Student: The target is a Chloroflexota protein annotated as "Coenzyme Q-binding protein COQ10 START domain-containing protein".

Target sequence: MKTVEVTVDIKAPLDVVLREISEYTHPPILHKSVIKSVQVLEDKDNVSIALWRLKVLGFTRTAKQKQTVMPPDKMTNETIGGFARGTLESTFLYETDGGTKIVDRIEIRVPRWGKLLEIPVAWYTKRLTMGILLDHKRDLESRYS

Starting antibody Fv, numbered sequentially along each chain: VH: EVQLVESGGGLVQPGGSLRLSCAASGFTFSDAYMHWVRQAPGKGLEWVGLILMSGTLLIYDPKFQDRATISADNSKNTAYLQMNSLRAEDTAVYYCARIDGYDFGYWGQGTLVTVSS VL: DIQMTQSPSSLSASVGDRVTITCRASRDSISGPNWYQQKPGKAPKVLIYYTNQIHEGVPSRFSGSGSGTDYTLTISSLQPEDFATYYCLQIHNSRRTFGQGTKVEIK

Tutor: All structures and binding effects here are computational predictions, with no experimental measurements behind them.

Student: What does heavy Y33H/light R27H/light Q53L do to the starting baseline?

Tutor: Heavy Y33 packs on target T25 and I29 and hydrogen-bonds to the T25 backbone. Light R27 bonds to target D45 and N46, and light Q53 rests on target Y144. The modelled interface deteriorates. This variant has no reliable placement, so its contacts cannot explain why.

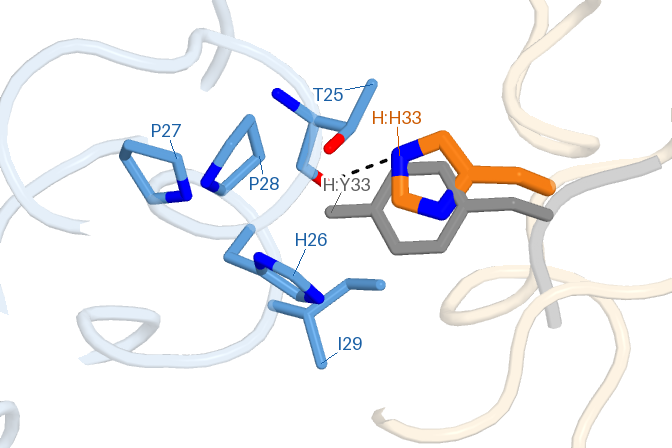
Heavy Y33H near target T25 and I29, with the old side chain gray, the new orange and target residues blue. Dashes in these pictures mark polar contacts in a single prediction; the text goes by what most predictions agree on, which may be fewer bonds.

Student: And heavy D31Y/heavy T56Y/light N93H?

Tutor: Heavy D31 forms a salt bridge with target K32, heavy T56 meets target S37, and light N93 meets target Y24. Again the modelled interface deteriorates, with the binding mode too uncertain to interpret.

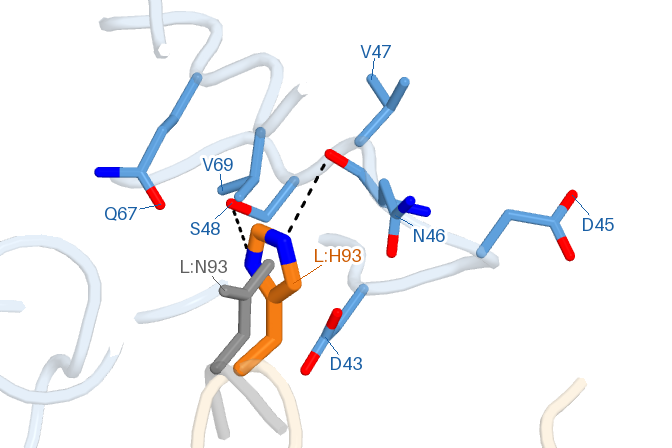
Light N93H near target D43, N46 and Q67.

Student: What about heavy G101R/light H92L?

Tutor: Heavy G101 grazes target R143, while light H92 hydrogen-bonds to target N46 and the D45 backbone. The modelled interface improves, making this the baseline. Heavy R101 forms salt bridges with target E20 and D139, despite the positive R143 nearby; light L92 only brushes target D43. Charge pairing may help, but either edit could be responsible.

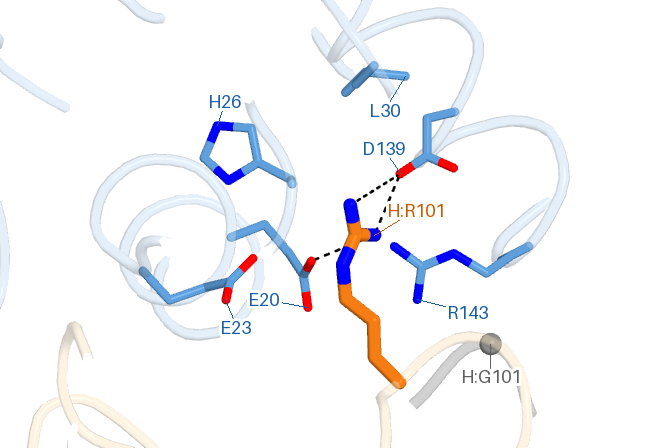
Heavy G101R among target E20, D139 and R143.

Student: How does light N93R fare alone?

Tutor: The asparagine packs on target Y24, bonds to it backbone to backbone, and hydrogen-bonds to target D43. With arginine the modelled interface improves, and the edit stays. Light R93 keeps the Y24 contacts, forms a salt bridge with D43 and bonds to target N46. Its length and positive charge probably suit this acidic, polar patch.

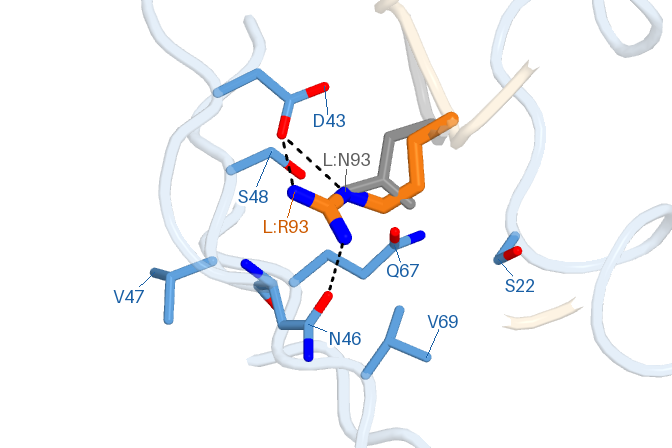
Light N93R beside target D43 and N46.

Student: Next is light R27D/light R95N.

Tutor: Light R27 now only skims target D45 and N46, whereas light R95 packs on target D43 and bonds to its backbone. This pair makes the modelled interface deteriorate. Light D27 has no lasting contact, and light N95 hardly reaches D43. Removing positive charges and adding a negative one plausibly suits these aspartates poorly.

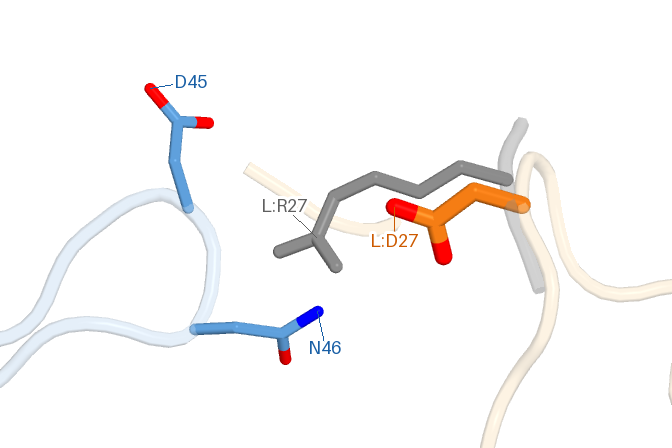
Light R27D near target D45 and N46.

Student: What happens with light Y50R?

Tutor: The tyrosine lies against target R19. Replace it and the modelled interface deteriorates. Light R50 still packs there and gains a hydrogen bond to target Y144, but it sits close to both R19 and R143. Repulsion from those target arginines likely outweighs the new bond.

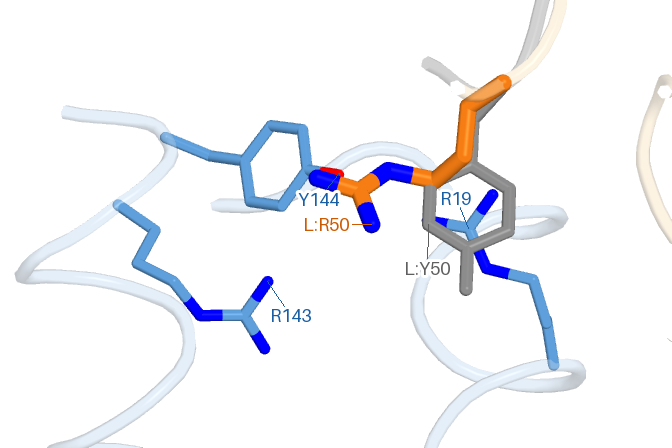
Light Y50R with target R19, R143 and Y144.

Student: And heavy I59L/light Y50K/light R93G?

Tutor: Heavy I59 brushes target Y24 and V40, light Y50 packs on target R19, and light R93 engages target Y24, D43 and N46. The modelled interface deteriorates sharply. Heavy L59 packs on V40, but light K50 puts positive charge near target R143 and light G93 loses the salt bridge and most packing. Both light edits are plausible culprits, given the single-edit variants.

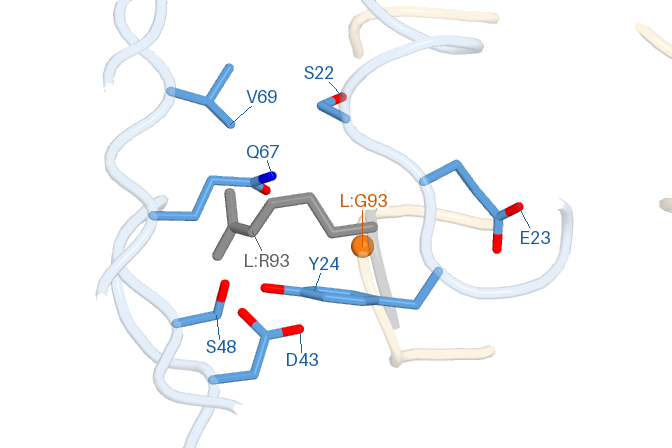
Light R93G near target Y24 and D43.

Student: What of heavy T56A/light I30L/light Q53K?

Tutor: Heavy T56 packs on target S37 and pairs backbones with V38. Light I30 nestles against target L18, R19, V69 and P71, and light Q53 against Y144. Here the modelled interface improves, so all three join the baseline. Heavy A56 keeps its contacts and adds target P28, while light K53 bonds to the Y144 backbone. These gains may offset light L30, which merely grazes target D15.

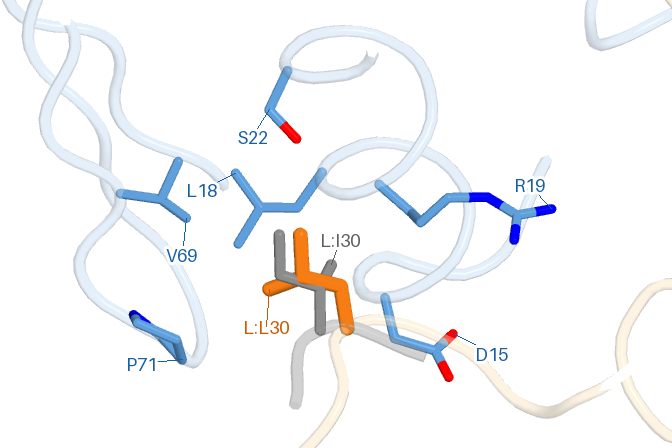
Light I30L near target D15, L18, R19 and V69.

Student: How about heavy R101K/light Y49F/light K53N?

Tutor: In this baseline, heavy R101 only skims target L30 and R143, light Y49 skims R143, and light K53 holds target Y144. The modelled interface deteriorates markedly. Heavy K101 packs on R143, light F49 makes no stable contact, and light N53 gives up the Y144 bond. That loss may matter, though it is not isolated.

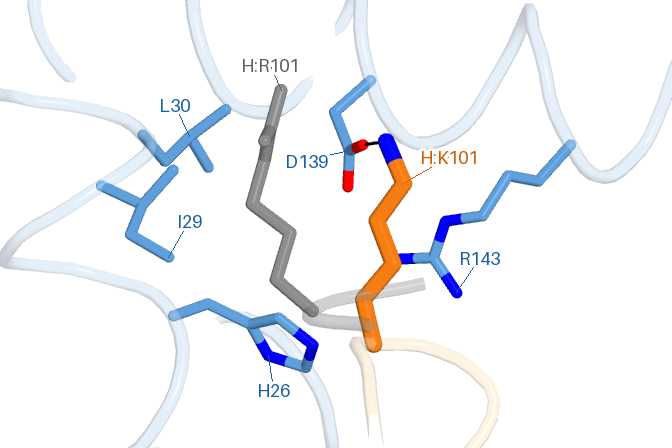
Heavy R101K near target L30, D139 and R143.

Student: Then heavy L52N/light L30I/light R95N?

Tutor: Heavy L52 covers target P28 and I29, light L30 grazes target D15, and light R95 grips target D43. Overall the modelled interface deteriorates. Light I30 regains target L18, R19 and V69, but both asparagines largely let go of their partners. A polar side chain is probably a poor match for P28 and I29.

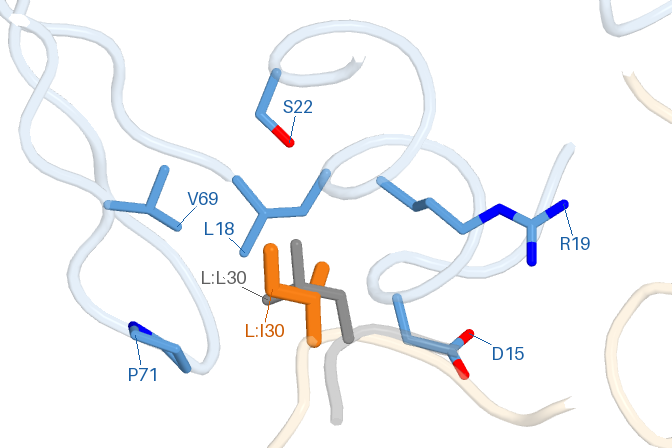
Light L30I near target L18, R19 and V69.

Student: What does the reversion light L92H do?

Tutor: The leucine makes only glancing contact with target D43. With histidine back, the modelled interface deteriorates. Light H92 recovers its hydrogen bond to target N46, while light Y50 loses contacts with target V16 and E20. Leucine may help indirectly, since its own contacts do not explain the preference.

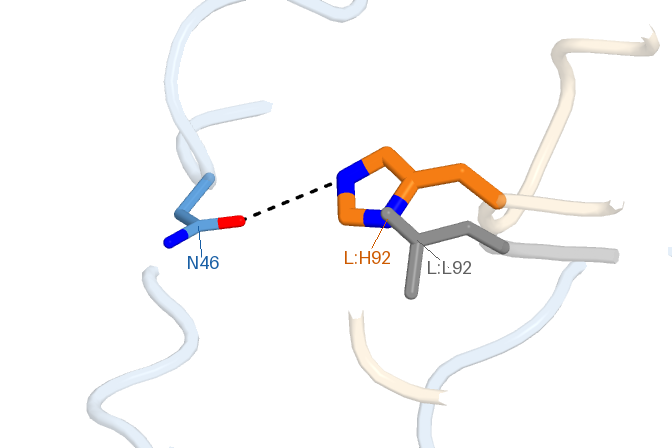
Light L92H beside target N46.

Student: And heavy R101G/light N52K/light I91R?

Tutor: Heavy R101 brushes target L30 and R143, light N52 brushes target Y144, and light I91 packs on target R19. The modelled interface improves, and this variant becomes the baseline. Heavy G101 has no steady contact and light K52 remains peripheral. Light R91 keeps the R19 packing and forms salt bridges with target E20 and E23. These may outweigh repulsion from R19 and R143, although no edit is separated out.

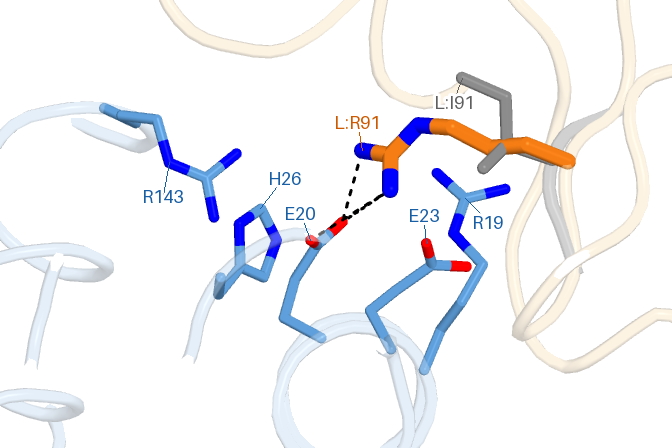
Light I91R among target R19, E20, E23 and R143.

Student: What follows from heavy Y33N/heavy G101R/light R95T?

Tutor: Heavy Y33 packs on target T25 and I29, heavy G101 has no firm partner, and light R95 holds target D43. The modelled interface deteriorates substantially. Heavy N33 keeps a bond to the T25 backbone but loses the packing, and light T95 detaches. Heavy R101 bridges to target E20, E23 and D139, apparently without compensating, perhaps because light R91 already serves those glutamates in the baseline.

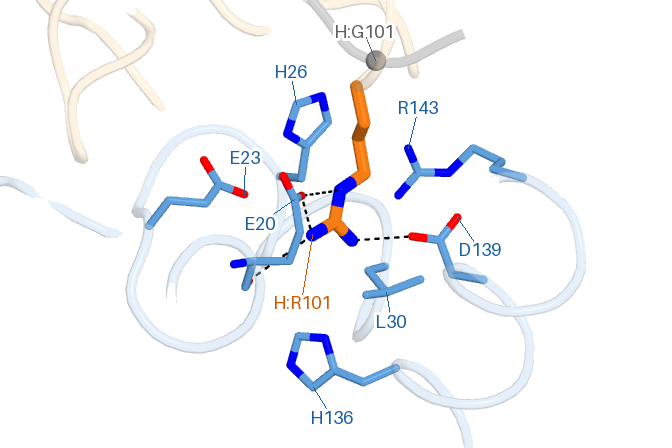
Heavy G101R near target E20, E23, D139 and R143.

Student: What about heavy A56Q alone?

Tutor: The alanine touches target S37 and pairs backbones with V38. With glutamine, the modelled interface deteriorates. Heavy Q56 keeps both contacts and adds bonds to the backbones of target P28 and K36, while heavy L57 loses target Y24. The added bonds leave the result unexplained; restraining a long, polar side chain may cost more than they return.

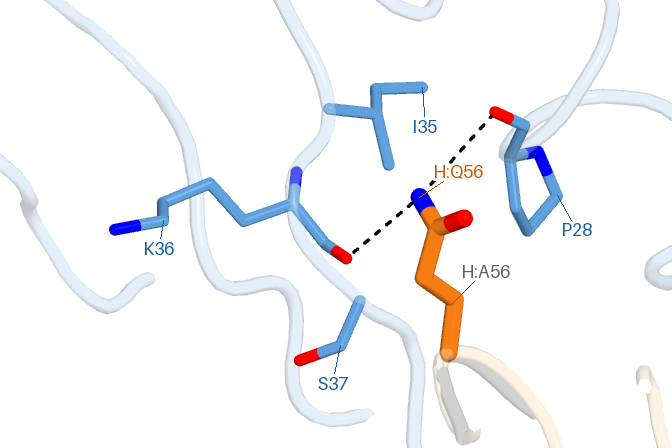
Heavy A56Q beside target P28, K36 and S37.

Student: And light L30E/light Y50G/light R95M?

Tutor: Light L30 now packs on target L18, R19, V69 and P71. Light Y50 covers target V16, E20 and Y144 and hydrogen-bonds to E20 and R143; light R95 holds target D43. The modelled interface deteriorates severely. The antibody shifts position, light E30 retains only R19, and light G50 and M95 lose their footing. Losing so much packing together is a likely cause.

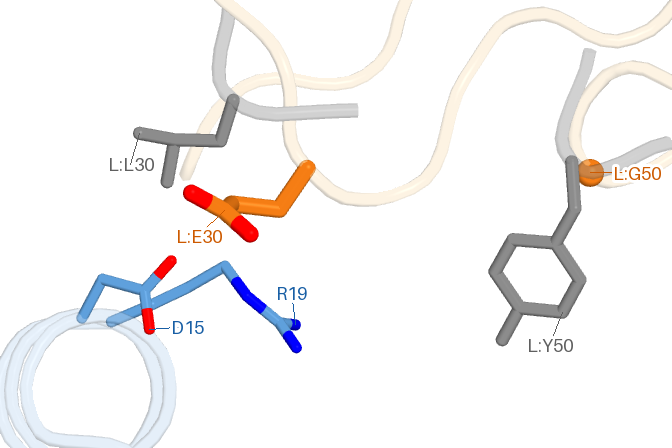
Light L30E/light Y50G near target D15 and R19, with the old binder laid onto the new pose.

Student: What does heavy D31Q/heavy Y102Q/light R93Y give?

Tutor: Heavy D31 pairs with target K32, heavy Y102 packs on target R143, and light R93 bridges to target D43 amid S22, Y24 and N46. A large deterioration of the modelled interface follows. Both glutamines mostly disengage. Light Y93 packs broadly, even reaching target V69, but cannot form the salt bridge. Extra packing seemingly fails to replace the lost charge pairs and heavy Y102 contact.

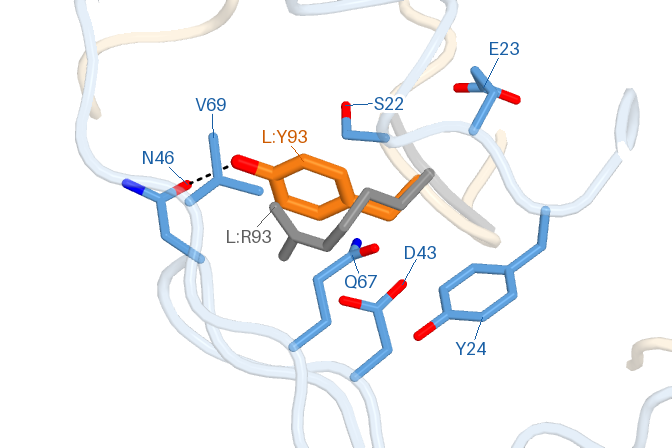
Light R93Y among target Y24, D43, N46 and V69.

Student: Which design comes out best?

Tutor: The baseline carrying heavy T56A/light I30L/light N52K/light Q53K/light I91R/light H92L/light N93R, with heavy 101 back at glycine. Its modelled interface improves greatly on the start and is confidently predicted.

Final sequences: VH: EVQLVESGGGLVQPGGSLRLSCAASGFTFSDAYMHWVRQAPGKGLEWVGLILMSGALLIYDPKFQDRATISADNSKNTAYLQMNSLRAEDTAVYYCARIDGYDFGYWGQGTLVTVSS VL: DIQMTQSPSSLSASVGDRVTITCRASRDSLSGPNWYQQKPGKAPKVLIYYTKKIHEGVPSRFSGSGSGTDYTLTISSLQPEDFATYYCLQRLRSRRTFGQGTKVEIK

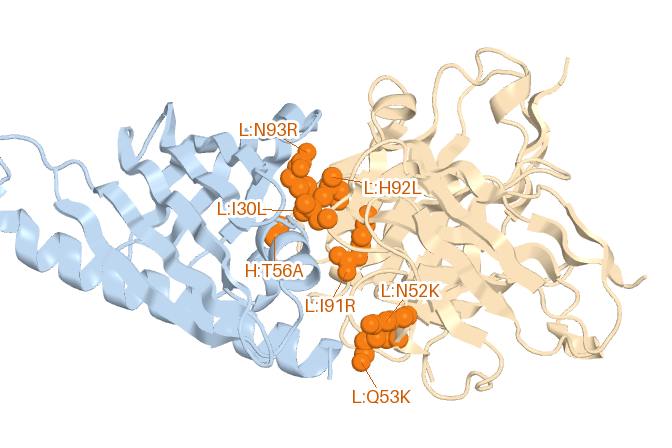
The final complex, target pale blue and binder pale orange, with side chains that differ from the start as orange spheres.

Student: So what does this target want from a binder?

Tutor: The predictions favor positive charge aimed at its acidic residues: light R93 and R95 at target D43, and light R91 and R96 at the E20 and E23 patch. Heavy D31 supplies the opposite charge for target K32. They also favor aromatic or hydrophobic packing, with heavy Y33 and L52 over the target's T25 to I29 stretch, light L30 against target L18 and V69, light Y50 against target V16 and Y144, and heavy Y102 on target R143. Light K53 adds a backbone bond at target Y144.

Single edits most directly support arginine over asparagine at light 93, leucine over histidine at light 92, tyrosine over arginine at light 50, and alanine over glutamine at heavy 56. The other preferences rest on contacts and combined edits. The predictions argue against positive charge at light 50, stripping the arginines that face target D43, trading packing residues for small or polar ones, and assuming that another hydrogen bond means a better interface.